Fitting a nanobody to a DUF1232 protein

A phenylalanine juts from a helix of our target, a DUF1232 domain-containing protein from the FCB group. It shares its site with aliphatic side chains and several arginines.

Target sequence: MRRSGSTMRRRLVRIFDRGRETIDQEGIRSALHRAGRTIGELERKGIPDVLRKIWEDVRDMYALLRDSLAGRYSVPFRTIAAIAVTLLYLANPLDLIPDFIPGVGYIDDVFIVTLCLRFIATDLQAYRRWRSKQEGAEGS

Starting nanobody: DVQLVESGGGLVQPGGSLRLSCAASESIDDIDPLAWYRQGPGEQRELVAVILIYDITFYADSVKGRFTISRDNAKNMVYLLMSNLRPEDTAVYYCNRYGEDPWGQGTQVTVSS

Modelled complex:
């Protein structure tokens, strides 16, 4: 294992791709639980500045995962897996930056969220539209 | 397969400014981290600045408040505006996709009184 033998970018892409290809139902449920704790903690303590611009996206990914597991909304498993891996990484980030610069762990977080956002773009957009209708509709 | 070519380096006095440029051979619209690194004499290459989605930026503590990373996706350009330069900023500066091989030739910045 090495940091100098492969790029940080390629390692994060590999983590995302392999994670979403191998994650099982227990990992997905763990992602929901751990992400809920981490999101709650950051919202109480204050969201780091670098995460602020993507925070709505993170919450929407969490909400989509939660609604999907609760049976309220349906998306392909590939979308569930991508979100779960991303949220697990956010809840337990690894320092993959070879220089050990303070604060660089959030770079990895922003990047893996970016990979997920691009991968799930269509499904996330559809989910946001669906959720907006639910909020605007009177009781069914 | 994106090639990144650095330019804009030079000799500057302490307190001076320089803007480094990085020309990309292809579109950088779907960007992954784009970054500036530097390598001083006898030192390991170190991360200086990163730009991510929504123009989220990160800076090494040693340059925070003095350097600004930016990009122009329409021109396929990444920039590093360096202000209040110090002798310890002397290095070869590299533009890179967050550590991805291969590296360009870099551009030399020399801060000397």
């Amino acid at each position: 294992m090495r940091r100098s033998g492969s790029t940080m970018r390629r390692r994060l892409v590999r983590i995302f791709d392999r994670g979403r290809e191998t994650i099982d139902q227990e990992g997905i449920r763990s992602a929901l639980h751990r992400a809920g704790r981490t999101i709650g903690e950051l919202e109480r303590k204050g969201i780091p500045d670098v995460l602020r611009k993507i925070w709505e996206d993170v919450r929407d990914m969490y909400a989509l995962l939660r609604d999907s597991l609760a049976g309220r909304y349906s998306v392909p498993f590939r979308t569930i897996a991508a979100i779960a891996v991303t949220l697990l990484y956010l809840a337990n980030p690894l320092d993959l930056i070879p220089d050990f610069i303070p604060g660089v762990g959030y770079i990895d977080d922003v990047f893996i969220v970016t990979l997920c956002l691009r991968f799930i773009a269509t499904d996330l957009q559809a989910y946001r539209r669906w959720r907006s209708k639910q909020e605007g509709a009177e009781g069914s | 397969d994106v090639q990144l070519v650095e330019s804009g380096g030079g000799l500057v006095q302490p307190g001076g400014s320089l803007r480094l440029s990085c020309a990309a051979s292809e579109s950088i619209d779907d960007i992954d981290p784009l970054a500036w690194y530097r390598q001083g004499p006898g030192e390991q290459r170190e991360l200086v600045a990163v730009i991510l989605i929504y123009d989220i930026t990160f800076y090494a503590d040693s340059v925070k408040g003095r350097f600004t990373i930016s990009r122009d996706n329409a021109k396929n350009m990444v920039y590093l505006l360096m202000s209040n330069l110090r002798p310890e900023d002397t290095a070869v500066y590299y533009c890179n996709r967050y550590g991805e091989d291969p590296w360009g030739q870099g551009t030399q910045v020399t801060v000397s009184s």

Every structure and binding effect here is computed rather than measured. Numbering runs sequentially along each chain, without an antibody scheme.

Initially, the binder's CDR2 covers target I107, V110 and F111, while CDR1 reaches target R118 and CDR3 meets target R9. This design is our first running best.

1. Grafting L52Q, I56V and Y98T onto the running best greatly loosens its predicted grip. Binder L52 lay against target V110 and F111, I56 against target K53 and V110, and Y98 against target M8, R9 and I107. No reliable pose emerges, perhaps because smaller or more polar side chains cover this surface poorly.

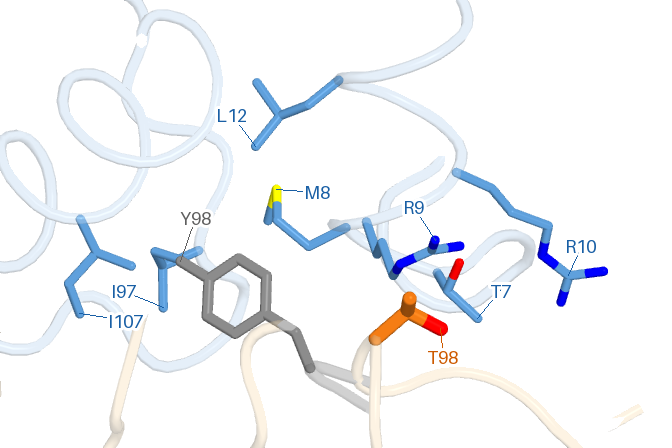
Y98T laid onto the earlier pose, with the old side chain gray, the new one orange, and target residues including M8, R9 and I107 blue. Each close-up shows one of several predicted models, with close polar atoms joined by dashes; only those that persist from model to model count as bonds in the text.

2. I31Y, E100Q and D101G are evaluated together, and the computed call is favorable. In CDR1, I31 only grazed target R118, whereas tyrosine rests against T114, L117 and R118, a plausible source of the gain. In CDR3, Q100 trades a salt bridge to target R9 for a hydrogen bond and packing, while position 101 stays unengaged. The pose shifts, and binder D29 pairs with target R118. All three replacements carry forward.

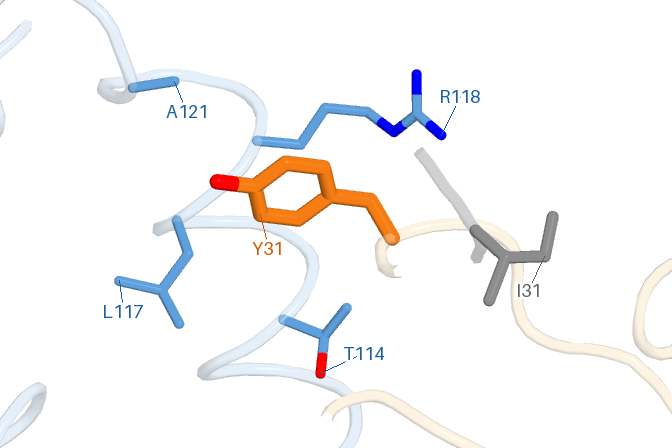
I31Y beside target T114, L117 and R118, with the old binder laid onto the new pose.

3. If I had to sum up the prediction for Y98I and Q100W, it'd be much worse. Binder Y98 touched target R9, I107 and F111, and Q100 hydrogen-bonded to that arginine. The variant cannot be placed with confidence, so the lost ring and the added bulk both remain suspects.

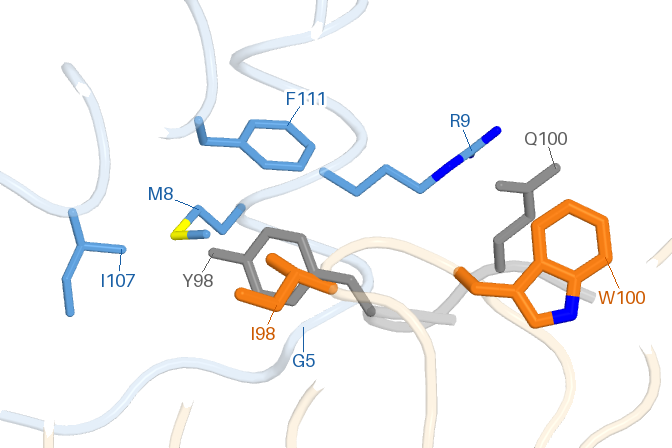
Y98I and Q100W near target R9, I107 and F111.

4. Quick pass on Y31N, P33I and F58M: they seem to hurt predicted binding badly. Binder Y31 covered target T114, L117 and R118, P33 met target F111, and F58 spanned target V50, Y106, I107 and V110. No dependable pose remains, suggesting that at least one of these rings matters to the fit.

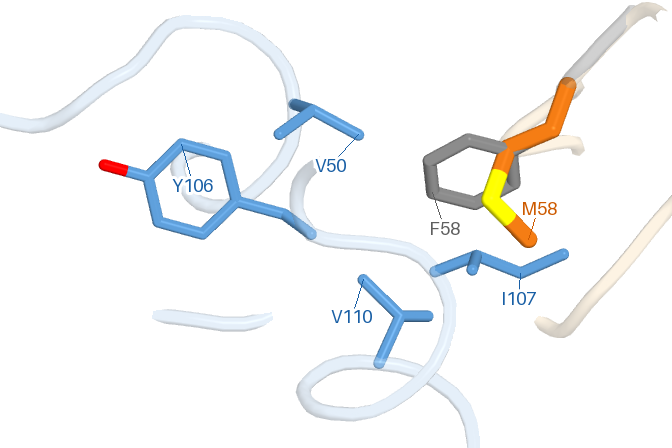
F58M laid onto the earlier pose, near target V50, Y106, I107 and V110.

5. When Y31L and L52K are applied, contact with the target is expected to weaken sharply. The variant finds no convincing pose. Leucine keeps position 31 hydrophobic, but lysine brings a charge to where binder L52 met target V110. The cost of burying that charge is the likelier explanation.

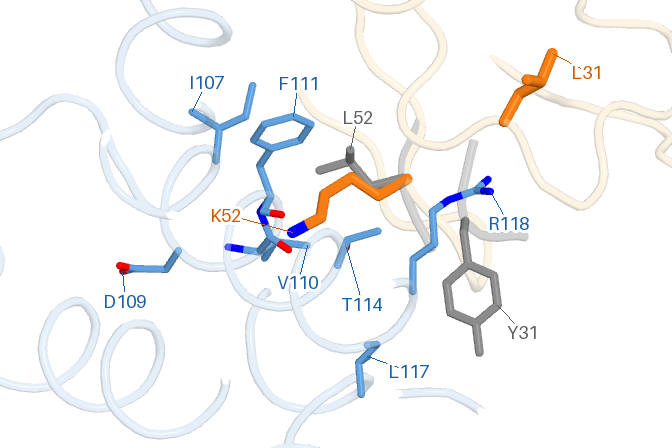
L52K and Y31L laid onto the earlier pose, near target V110, F111, L117 and R118.

6. The complex bearing L52F and Q100E is predicted to be tighter than with the running best. Binder L52 reached only target V110, while phenylalanine spreads over I107, V110 and F111. Restoring the acid at binder position 100 brings salt bridges to target R9 and R10 and a hydrogen bond to S6. Framework Y37 also engages target R9. Either replacement could be helping, and both are kept.

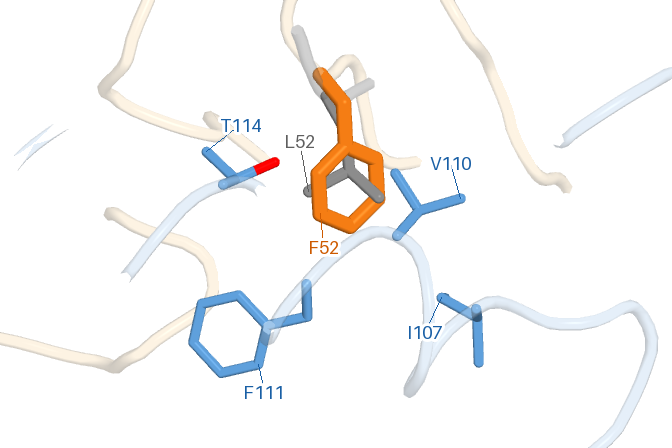
L52F beside target I107, V110, F111 and T114.

7. Grafting I53R, F58S and Y98H onto the running best loosens its modelled grip severely, leaving no trustworthy pose. Binder I53 only brushed the target, but F58 and Y98 both pressed on target I107 and its neighbors. Serine and histidine probably surrender much of that hydrophobic cover.

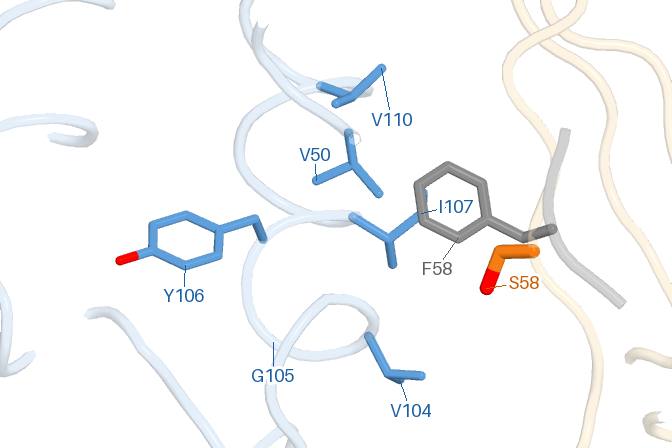
F58S near target V50, Y106, I107 and V110.

8. For D55G, G99R and E100G, the computed call on binding is strongly unfavorable. Binder position 55 grazes target K53 either way. R99 packs against target F111, which glycine hardly reached, but sits near the like charge of R118. G100 gives up target S6, R9 and R10. Repulsion on top of unreplaced salt bridges may explain the drop.

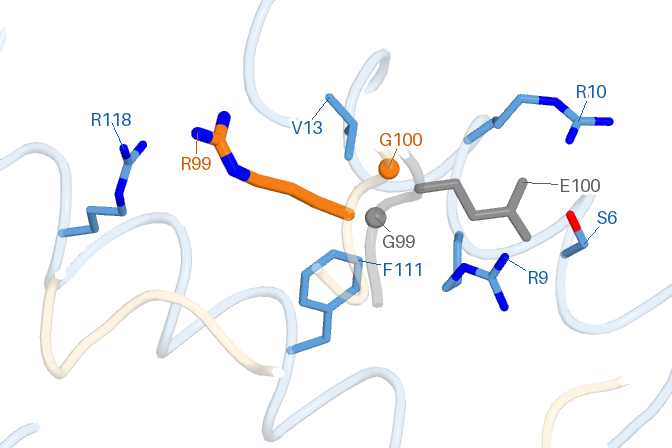
G99R and E100G near target R9, R10, F111 and R118.

9. Summed up briefly, F52W, F58R and R97K are predicted to be far worse. Binder F52 and F58 shared target I107 and V110, a nonpolar surface that may suit neither a larger ring nor a charge. Lysine keeps binder position 97 positive, where arginine sat near target R118. Without a credible pose, the cause stays uncertain.

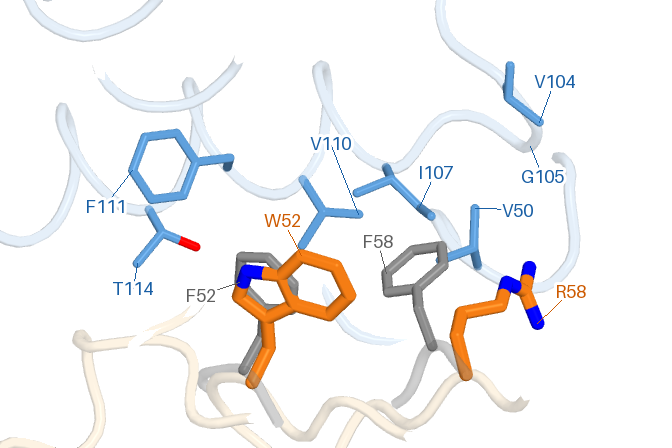
F58R and F52W near target V50, I107, V110 and F111.

10. Quick pass on P33F and V50F: modelled binding seems to suffer greatly. Binder P33 nestled against target F111 and T114, and binder V50 skimmed target I107. The variant has no settled pose, possibly because the new rings crowd the interface.

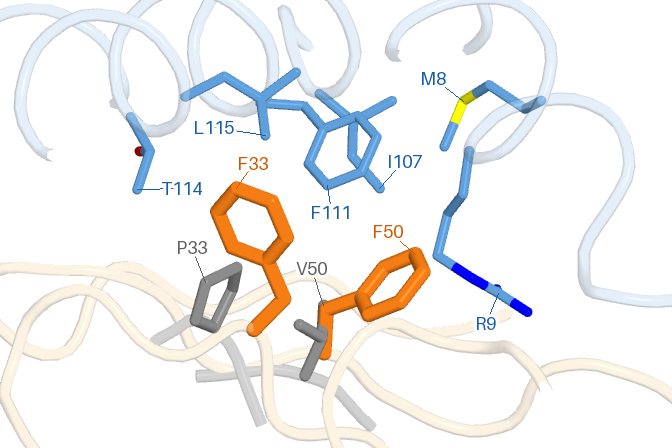
Binder P33F and V50F near target I107, F111 and T114.

11. With Y31F, D32S and F52Y applied, predicted binding weakens markedly. Binder F31 retains target L117 and R118, and Y52 keeps its packing while adding a hydrogen bond to the backbone of target I107. S32, however, loses the salt bridge to target R118, and binder Y37 releases target R9. Those losses, or the cost of burying a hydroxyl, could be responsible.

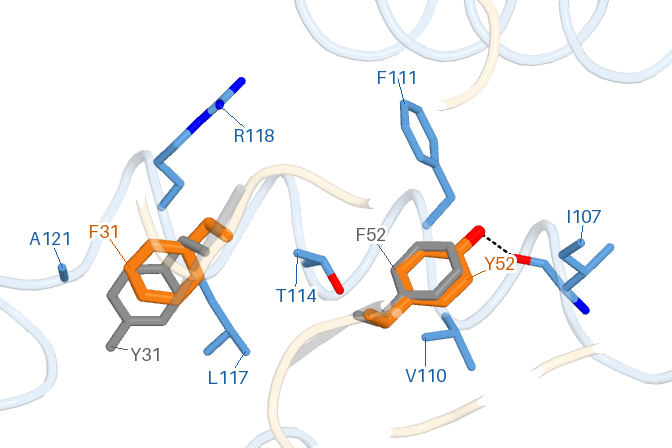
F52Y and Y31F near target I107, F111, L117 and R118.

12. The complex bearing V50M, I56T and G99A is expected to be much looser. Binder M50 gains firmer contact with target I107, and position 99 remains marginal. T56 exchanges isoleucine's packing on target K53 and V110 for target V50. The pose shifts, and binder F58 leaves target Y106. With contacts both gained and lost, no clear cause stands out.

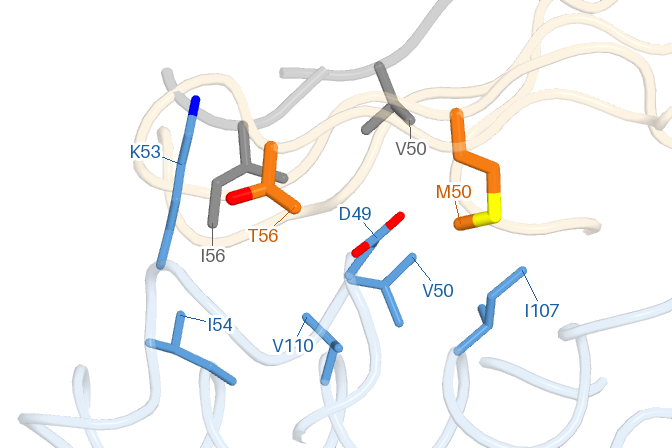
Binder I56T and V50M near target V50, K53, I107 and V110.

13. Grafting P33A, G99R and E100G onto the running best leaves its predicted grip about unchanged. Binder A33 keeps target F111 but loses T114, and G100 forfeits its salt bridges. Unlike in trial 8, the pose shifts: R99 packs against target M8 and R9, bonds to the R9 backbone and pairs with acidic D108. That may repay the losses, but the replacements are not kept.

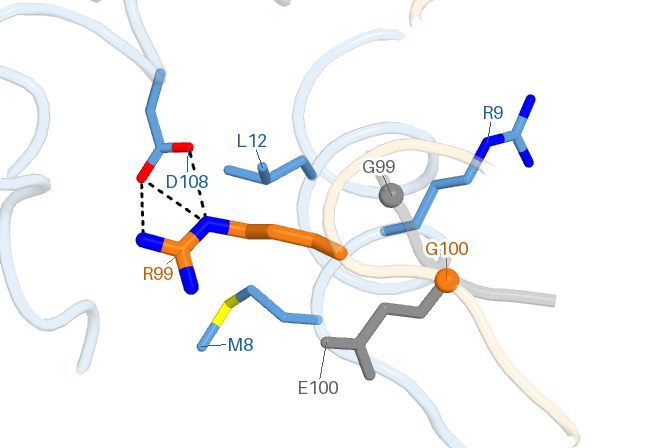
G99R and E100G near target M8, R9 and D108, with the old binder laid onto the new pose.

14. I56D and E100H are evaluated next, and the prediction is strongly unfavorable. Aspartate puts a charge where binder I56 lay against target K53 and V110, while histidine removes the acid facing target R9 and R10. Either could explain why no reliable pose appears.

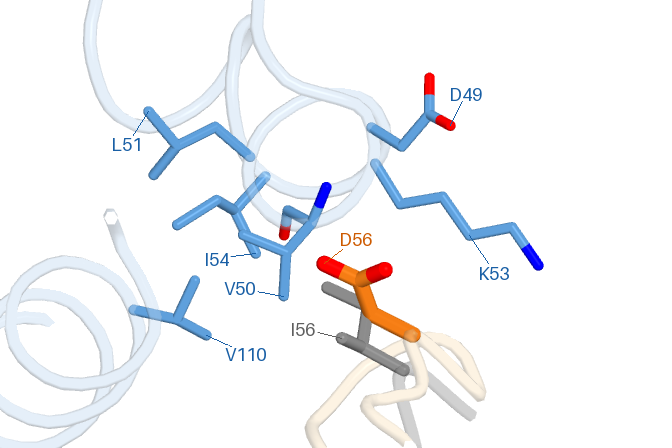
I56D near target V50, K53, I54 and V110.

15. If I had to sum up the prediction for Y31L, T57I and G101D in a word, it'd be better. Binder L31 holds target L117 and R118, as tyrosine did, and adds T114. D101 forms a salt bridge to target R10 that glycine could not, while position 57 has no steady contact before or after. The pose shifts, moving binder R97 away from target R118 and into a backbone hydrogen bond with R9. Packing and charge pairing may both contribute, and all three replacements carry forward.

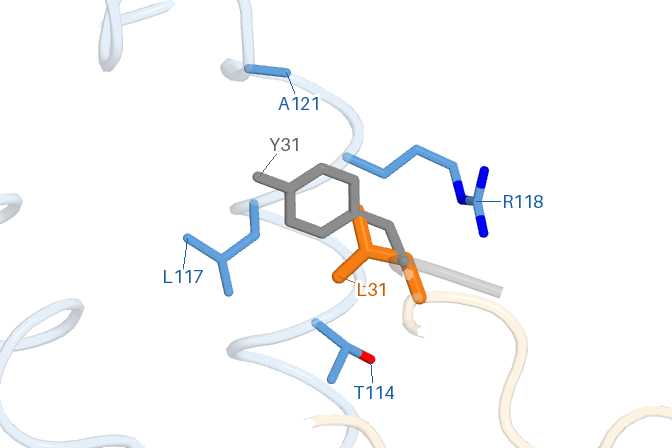
Y31L beside target T114, L117 and R118.

16. Quick pass on F52W, Y98Q and E100D: they seem to hurt computed binding severely. The binder adopts a different pose, with W52 and Q98 both leaving target F111 and meeting target F100. The shorter acid at binder position 100 loses its salt bridge to target R9. Reshaping the aromatic core may have displaced the whole interface.

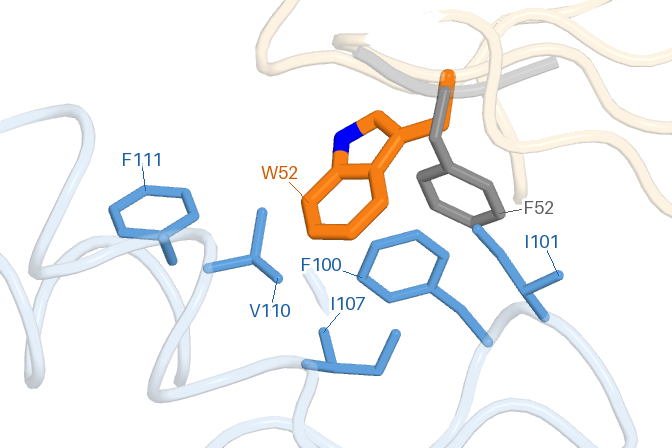
F52W near target F100, I101, I107, V110 and F111, with the old binder laid onto the new pose.

The overall best comes from trial 15 and is predicted to bind far better than the start. Its net replacements are I31L, L52F and T57I.

Final sequence: DVQLVESGGGLVQPGGSLRLSCAASESIDDLDPLAWYRQGPGEQRELVAVIFIYDIIFYADSVKGRFTISRDNAKNMVYLLMSNLRPEDTAVYYCNRYGEDPWGQGTQVTVSS

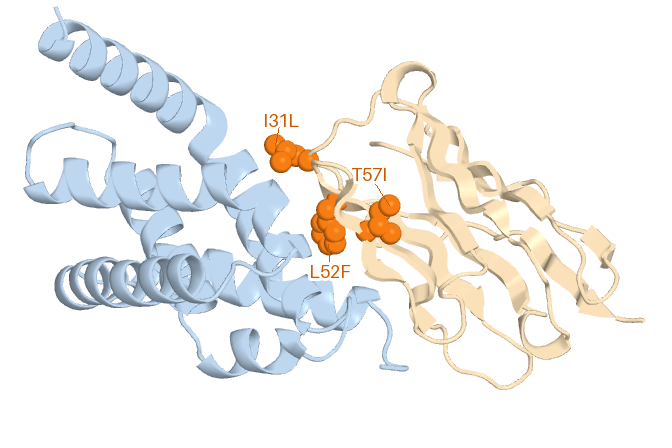
The final complex, with the target pale blue, the binder pale orange, and side chains that differ from the start as orange spheres.

So what does this target want? The predictions favor a hydrophobic center with acidic edges. Binder F52, F58 and Y98 supply aromatic cover across target I107, V110 and F111, supported by compact P33 and aliphatic I56. Binder L31 offers a nonpolar surface to target T114 and L117, and Y54, never varied, hydrogen-bonds to target D57. At the edges, binder D29 and D32 pair with target R118, while E100 and D101 pair with target R9 and R10.

Because replacements always came in groups, blame for any one is tentative. Still, the predictions disfavor designs with polar, charged or oversized side chains at binder position 52, smaller or polar ones at 56, or replacements for F58 and Y98. They also discourage stripping the arginine-facing acids unless new contacts make up the loss.